The starting design was an antibody Fv that sat with both its heavy chain (HC) and light chain (LC) against a DUF424 family protein from Thermoplasmata.

Target: MSGTFYFKEHKHPKETLFAICDSEILGETFRDGDIRITVEESFYGGDLIEEVDLRSVIGSFTIINIVGNRAVDLAIEEGIIDPECVIVIGGVKHAQAVTL

Starting Fv: VH: DVQLQESGPSLVKPSQTLSLTCSVTGDSILFGNESWIRKFPGNRLEYMGYVLIGIGPIYNPSLKSRISITRDTSKNQYYLDLNSVTTEDTATYYCANLYPLYWGQGTLVTVSA VL: DIVLTQSPATLSVTPGNSVSLSCRASQSVGKNLHWYQQKSHESPRLLIKFASKLASGIPSRFSGSGSGTDFTLSINSVETEDFGMYFCQQDRNLTNTFGGGTKLEIK

Modelled complex:
Amino acid sequence: MSGTFYFKEHKHPKETLFAICDSEILGETFRDGDIRITVEESFYGGDLIEEVDLRSVIGSFTIINIVGNRAVDLAIEEGIIDPECVIVIGGVKHAQAVTL
Amino acid sequence: DVQLQESGPSLVKPSQTLSLTCSVTGDSILFGNESWIRKFPGNRLEYMGYVLIGIGPIYNPSLKSRISITRDTSKNQYYLDLNSVTTEDTATYYCANLYPLYWGQGTLVTVSA
Amino acid sequence: DIVLTQSPATLSVTPGNSVSLSCRASQSVGKNLHWYQQKSHESPRLLIKFASKLASGIPSRFSGSGSGTDFTLSINSVETEDFGMYFCQQDRNLTNTFGGGTKLEIK
């Protein structure tokens, strides 16, 4: 599976948070009843990168926050996200992990 | 490192709005599910709601008409407003983050006339 | 809503013995199930995340297992500081819920 993703590093003194989304969904809102997800540019809107580059950096985080079916599936393939821990909102996969 | 602290009134009258503040110090984790949870007398926990990064607030359906969770990232704070309280809202209120991993110390709020 | 049923409600144990606490979900939560300990006058403390992963700083005598609807928290060789309340919590469908708790007390 190939394609592009937005990748943003939120670096803080004692933690590194990676925010990742499928490139095509940045700025969009997905709904499941009264629950919605907005893929906010301020949080996810970082570098536009190819899949191979994402695979090379995705393992170096304290917190990872991923939205998008392609991005979540990639993180599952990399062993970072357990597929049983994925949440779906309006047909869009979301997952989060913390490594300490 | 990261510490959460609740603040606000300890006594609220029925029909009023309960307003609480969570102040976060240390490294910022305001991007990790800013949550409010309460413990009733009798040790029952209720997840009231949270804000997930990039998502609007997600509320317990039993509270959805009365609850508001908001944040101010410039102050490193987030807030609970619970409208139209009754004595059944008497509880210890916690702010929390992540799964949650980080918890505040809790603040007892009593609702009585 | 997903209802989490914890059993037993109270578990009396002599220190040094091992115990298992049950949490059952009304529908599958996958591995989106976390365990907390709460002692008197303290905030809850995360023990196990994602069904089986030990949280940082938690003694290895705690362990978790299960997926889907049936989950177990095990404490090998209970110590006196382990007495208190234990809660499971799910976050599978964004409407997070807690179980009713199990009280672990000295026999």
């Amino acid at each position: 599976m190939s394609g592009t993703f937005y990748f943003k590093e939120h670096k803080h003194p004692k933690e590194t948070l990676f925010a990742i989304c499928d490139s095509e969904i940045l700025g969009e809102t997905f709904r499941d009843g009264d629950i919605r997800i907005t893929v906010e540019e301020s949080f996810y809107g970082g570098d536009l990168i190819e899949e191979v580059d994402l695979r090379s950096v995705i393992g170096s985080f304290t917190i990872i926050n991923i939205v998008g079916n392609r991005a979540v599936d990639l993180a599952i393939e990399e062993g970072i996200i357990d597929p049983e821990c994925v949440i779906v909102i309006g047909g869009v996969k979301h997952a989060q992990a913390v490594t300490l | 490192d990261v510490q959460l602290q609740e603040s606000g009134p300890s006594l609220v009258k029925p029909s009023q709005t309960l307003s609480l503040t969570c102040s976060v110090t240390g490294d910022s984790i305001l991007f990790g599910n800013e949550s409010w949870i309460r413990k009733f007398p009798g040790n029952r926990l209720e997840y009231m709601g949270y804000v997930l990064i990039g998502i609007g607030p997600i509320y317990n359906p039993s509270l959805k008409s009365r609850i508001s969770i908001t944040r101010d990232t410039s102050k490193n704070q987030y807030y609970l407003d619970l409208n139209s309280v009754t004595t059944e809202d008497t509880a210890t209120y916690y702010c929390a983050n992540l799964y949650p991993l980080y918890w505040g110390q809790g603040t007892l709020v009593t609702v009585s006339a | 809503d997903i209802v989490l049923t914890q059993s037993p409600a109270t578990l009396s144990v002599t220190p040094g013995n091992s115990v298992s606490l049950s949490c059952r979900a009304s529908q599958s939560v996958g591995k989106n199930l976390h365990w907390y300990q709460q002692k008197s006058h303290e905030s809850p403390r995360l023990l196990i995340k994602f069904a089986s992963k030990l949280a940082s700083g938690i003694p290895s005598r705690f362990s978790g297992s299960g997926s889907g609807t049936d989950f177990t928290l095990s404490i090998n060789s209970v110590e006196t500081e382990d007495f208190g309340m234990y809660f499971c919590q799910q976050d599978r469908n964004l409407t997070n819920t807690f179980g009713g708790g199990t009280k672990l007390e000295i026999k």

Structures and outcomes alike were computed, with a prediction rather than an experiment deciding how each variant fared. Numbering is sequential along each chain, and residues without HC or LC belong to the target.

HC Phe31 in CDR-H1 lay against His12, Leu17 and Phe43, while CDR-H2 reached the strand carrying Ile37 and Thr38, and CDR-H3 rested on Val98. The light chain gathered around Glu84 and Cys85, with LC Leu94 covering Ile35, Ile87 and Ile89.

The first variant, HC I53F, enlarged a CDR-H2 residue that leaned on Phe43. Predicted affinity was essentially unchanged. The new ring met the same partner and found no other, so the starting design remained the current lead.

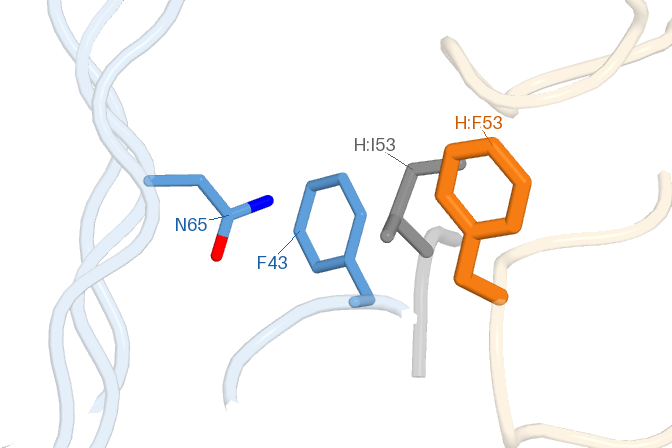
HC I53F near Phe43 and Asn65, with the old side chain gray, the new one orange and target residues blue. Throughout, dashed lines are the polar contacts of just the one model drawn; the text goes by what most predictions agree on, which may be fewer bonds.

LC K49R in the framework and LC R92T in CDR-L3 replaced residues that hydrogen-bonded to the backbones of Val98 and Glu84, respectively. The pair scored level with the current lead and was not kept. LC Arg49 only grazed Leu100 and LC Thr92 had no stable partner, suggesting that neither bond was essential.

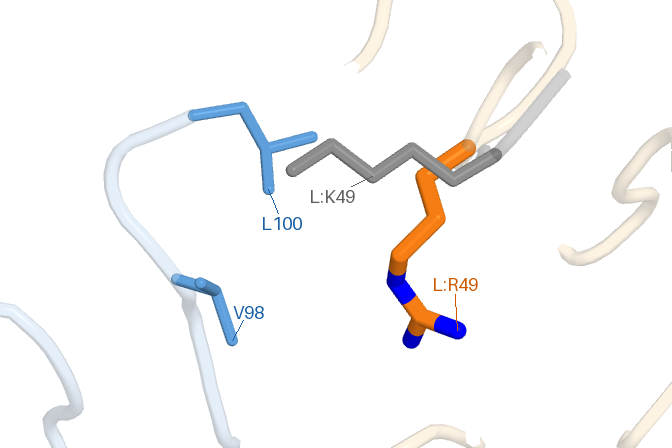
LC K49R with Val98 and Leu100.

HC S28E and HC I58Y altered residues that just brushed Glu15 and Ile35. This variant was predicted to bind worse, and it could not be placed reliably. Repulsion from Glu15 or crowding by the tyrosine could have been responsible.

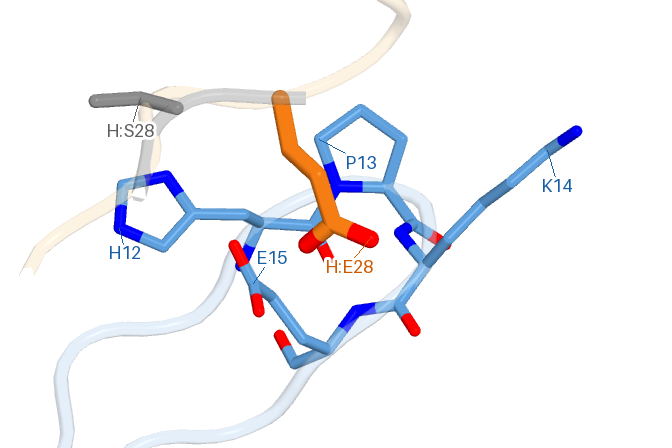
HC S28E laid onto the earlier pose, beside His12, Pro13, Lys14 and Glu15.

HC G32H added a side chain where CDR-H1 had no consistent contact, and HC I53V trimmed the residue on Phe43. Predicted affinity rose, making this the current lead. HC His32 lightly touched Glu15 and Ile63, while HC Val53 kept Phe43 and made a backbone hydrogen bond to Asn65. HC Gly54 switched its backbone bond from Thr38 to Glu40, and HC Ile55 reached His94. CDR-H2 seemed better seated, though neither change could be credited alone.

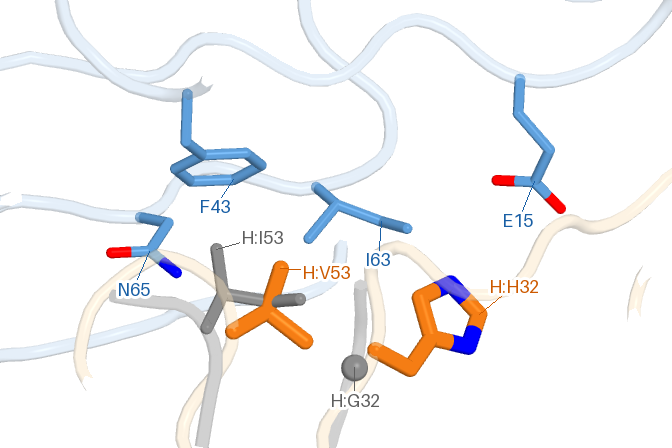
HC G32H and HC I53V among Glu15, Phe43, Ile63 and Asn65.

In CDR-H3, HC Y99E replaced a tyrosine that lay on Val98 and hydrogen-bonded to its backbone. The variant scored above the current lead and took its place. The glutamate held no lasting contact, but HC Phe31 gained Glu15 and Ile63, and HC Leu52 gained Ile87, while LC Lys31 lost its bonds to Asp82 and Glu84. Removing the ring may have let the Fv settle toward CDR-H1 and CDR-H2.

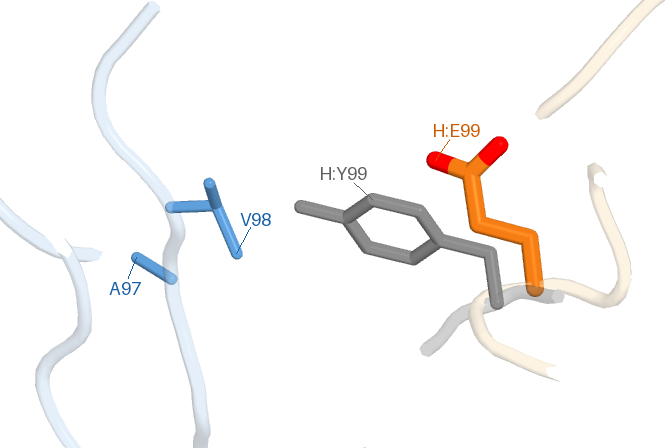
HC Y99E beside Ala97 and Val98.

HC L30R and LC K31R put arginines in place of a leucine that skimmed Phe43 and a lysine that lay against Glu84. Predicted affinity fell sharply. No dependable pose emerged, so the contacts offered no explanation.

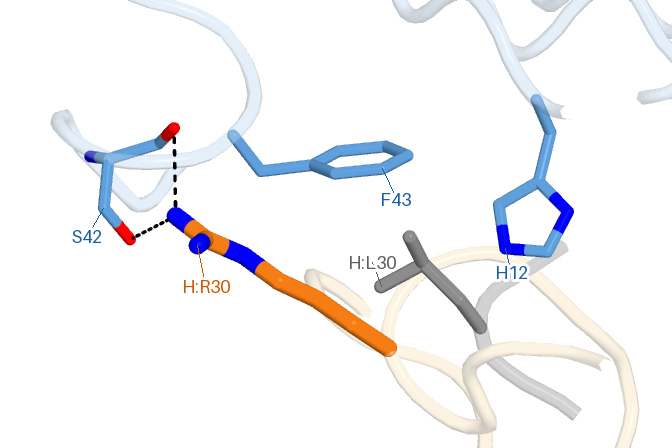
HC L30R near His12, Ser42 and Phe43.

HC V53Y changed the valine at Phe43 and Asn65, and LC L94N changed the leucine on Asp32, Ile35 and Ile89. Together they scored far below the current lead, with the binding mode left uncertain. Asparagine would suit the isoleucines poorly, although the tyrosine might also have crowded the reseated CDR-H2.

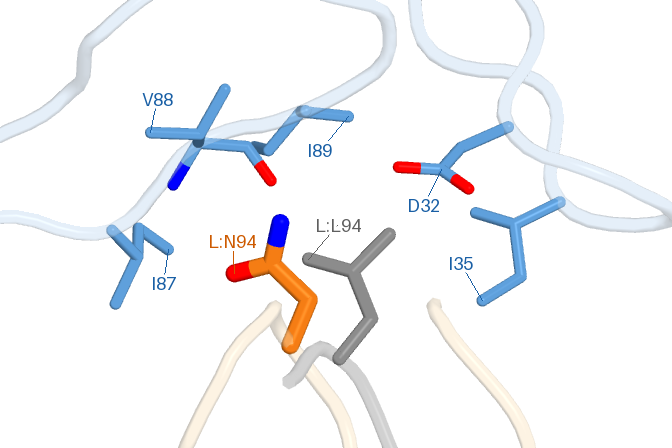
LC L94N laid onto the earlier pose, near Asp32, Ile35, Ile87 and Ile89.

Next came HC F31Q with LC F50Y. The HC ring had spanned His10, His12, Glu15, Leu17 and Ile63, and the LC ring had covered Glu84 and Cys85. Predicted affinity was much lower. The Fv shifted, leaving HC Gln31 without a firm partner, while LC Tyr50 retained Cys85 and bonded to the Gln96 backbone. Lost aromatic packing in CDR-H1 was a plausible cause, though not an isolated one.

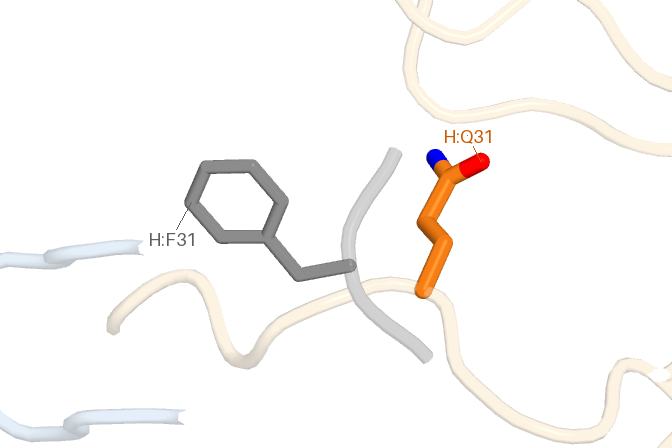
HC F31Q, with the old binder laid onto the new pose.

LC L94V alone shortened the leucine on Asp32, Ile35 and Ile89. It was predicted to bind about as well, and the leucine stayed. Valine still reached both isoleucines, so a smaller hydrophobic side chain apparently sufficed.

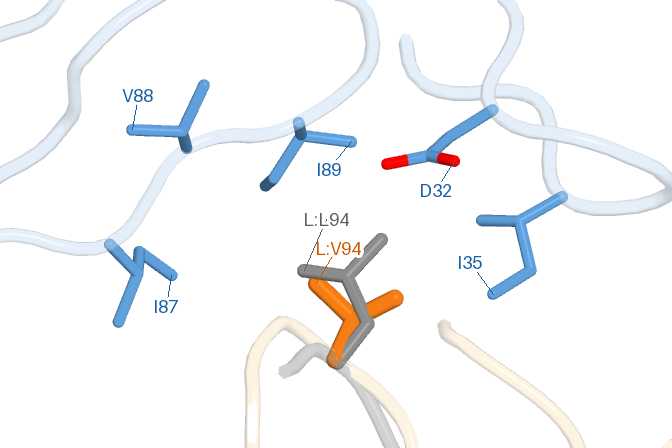
LC L94V with Asp32, Ile35, Ile87 and Ile89.

HC F31P and LC F50L removed both the aromatic ring by His12 and Leu17 and the one on Glu84 and Cys85. The variant was predicted to bind far worse. In an altered pose, HC Pro31 scarcely reached Phe43 and LC Leu50 made no persistent contact. Either lost ring could have mattered, and proline may also have distorted CDR-H1.

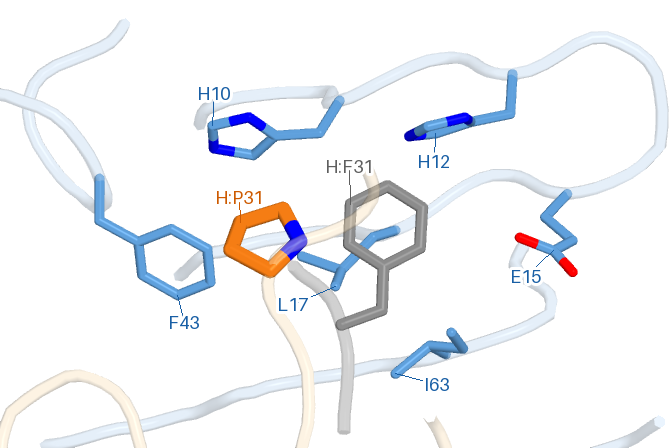
HC F31P with His10, His12, Glu15, Leu17, Phe43 and Ile63.

Within CDR-H1, HC S28Y replaced a serine with no regular partner, and HC L30N replaced the leucine at the fringe of Phe43. Predicted affinity was higher, and both changes were carried forward. HC Tyr28 packed against His12, while HC Asn30 remained marginal. The added ring contact offered a likely reason, but the changes were not tested separately.

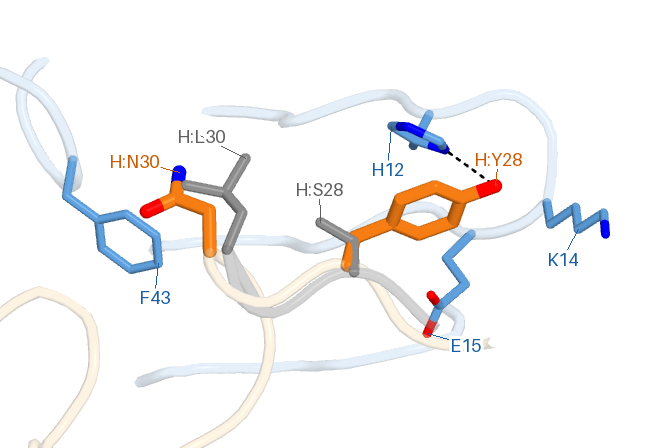
HC S28Y and HC L30N near His12, Lys14, Glu15 and Phe43.

HC Y28T and HC H32N then exchanged that tyrosine on His12 and a histidine that by now hydrogen-bonded to Glu15 and lay against Ile63. This scored far below the current lead. The smaller residues only grazed His12 and Ile63, the pose moved, and HC Leu52 left Ile87 and His94. The two rings had probably helped brace the heavy chain.

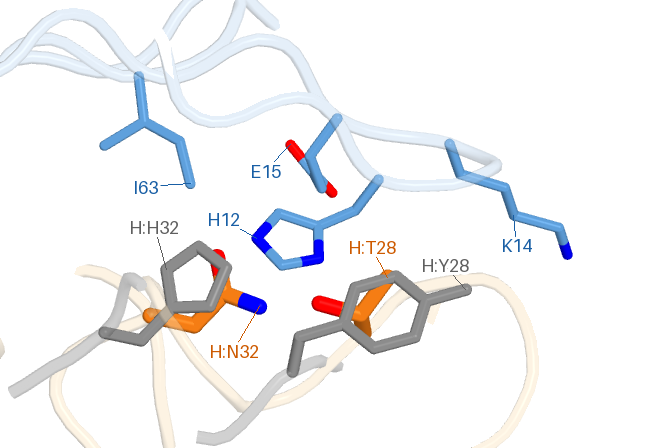
HC Y28T and HC H32N with His12, Lys14, Glu15 and Ile63.

In CDR-H2, HC G54A was paired with HC I55L. The glycine had a backbone bond to Glu40, while the isoleucine had one to Thr38 and nestled among Ile37, Tyr44, Val67 and His94. Predicted affinity fell steeply. HC Ala54 took over Ile37, Tyr44 and the Thr38 bond, HC Leu55 moved to Ile87, and HC Gly56 bonded to Arg36. The loop had slipped along the strand, perhaps because the added methyl did not fit the old register.

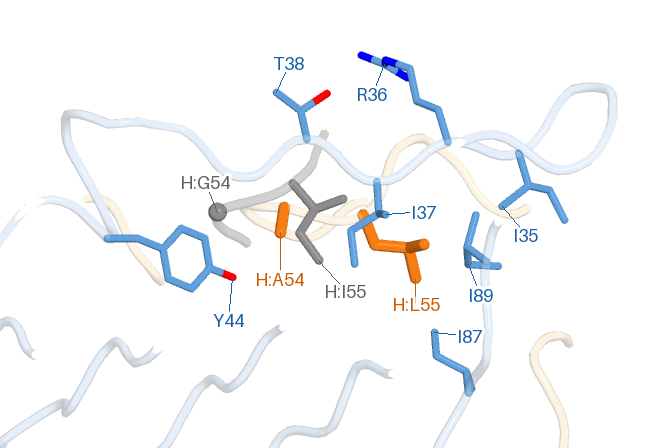
HC G54A and HC I55L near Arg36, Ile37, Thr38, Tyr44 and Ile87.

HC I55L was tried again at that same pocket, now with LC N32R at an asparagine that hardly reached Glu84. The variant was predicted to bind better and became the current lead. HC Leu55 kept the isoleucine's contacts and added Val39, while LC Arg32 hydrogen-bonded to the Glu84 backbone. Either could have supplied the gain, and the result pointed to the alanine as the likelier cause of the earlier slip.

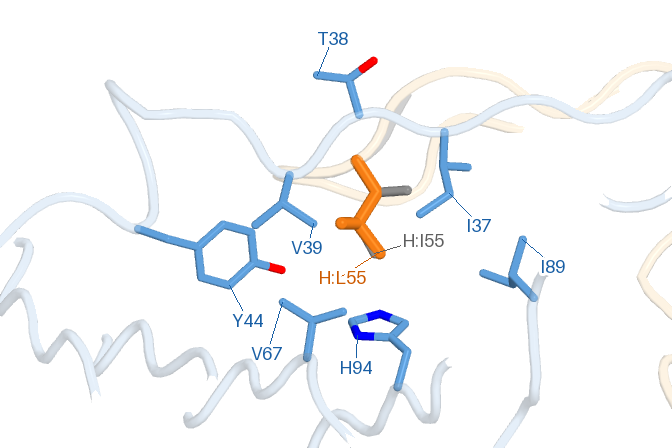
HC I55L among Ile37, Thr38, Val39, Tyr44, Val67 and His94.

HC H32K and HC L55T replaced the histidine bonded to Glu15 and the leucine in the Ile37 and Tyr44 pocket. Predicted affinity was far lower, and no trustworthy pose was found. Threonine was probably too small and polar for the pocket, and lysine may not have reproduced the histidine's geometry.

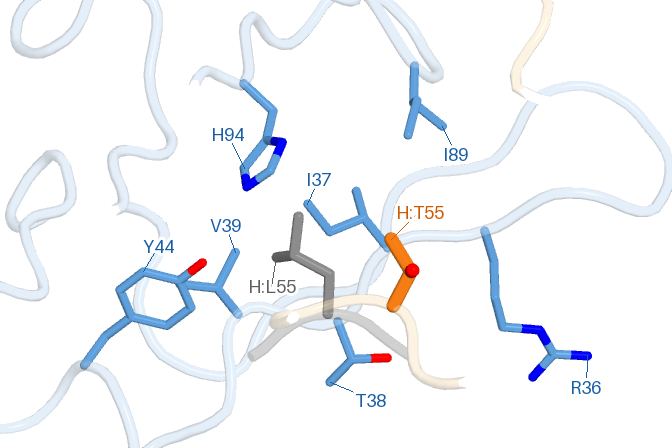
HC L55T with Ile37, Thr38, Val39, Tyr44 and His94.

The best design overall carried HC S28Y, L30N, G32H, I53V, I55L and Y99E with LC N32R. It was predicted to bind far better than the start, through a confidently modelled interface.

Final Fv: VH: DVQLQESGPSLVKPSQTLSLTCSVTGDYINFHNESWIRKFPGNRLEYMGYVLVGLGPIYNPSLKSRISITRDTSKNQYYLDLNSVTTEDTATYYCANLEPLYWGQGTLVTVSA VL: DIVLTQSPATLSVTPGNSVSLSCRASQSVGKRLHWYQQKSHESPRLLIKFASKLASGIPSRFSGSGSGTDFTLSINSVETEDFGMYFCQQDRNLTNTFGGGTKLEIK

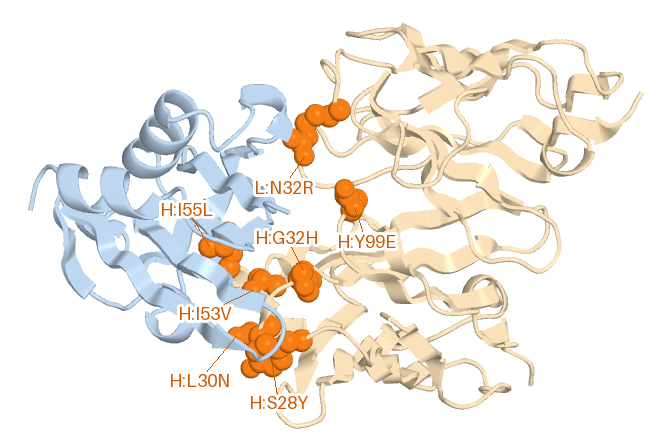
The final complex, with the target pale blue, the binder pale orange and side chains that differ from the start as orange spheres.

The predictions favored a binder anchored by CDR-H1 and CDR-H2. In CDR-H1, that meant aromatic rings at HC 28 and HC 31 around His12, and a histidine at HC 32 bonding to Glu15. In CDR-H2, it meant a compact hydrophobic residue at HC 53 on Phe43, glycine at HC 54, and leucine at HC 55 filling the pocket while the backbone paired with Thr38 and Glu40. Light-chain support came from an aliphatic residue at LC 94 on the isoleucine patch, phenylalanine at LC 50 on Cys85, and arginine at LC 32 reaching Glu84. The tyrosine at HC 99 was better replaced by glutamate.

The changes to avoid, all inferred from paired variants, were stripping the CDR-H1 rings, adding a side chain at HC 54, making HC 55 or LC 94 polar, and combining arginines at HC 30 and LC 31.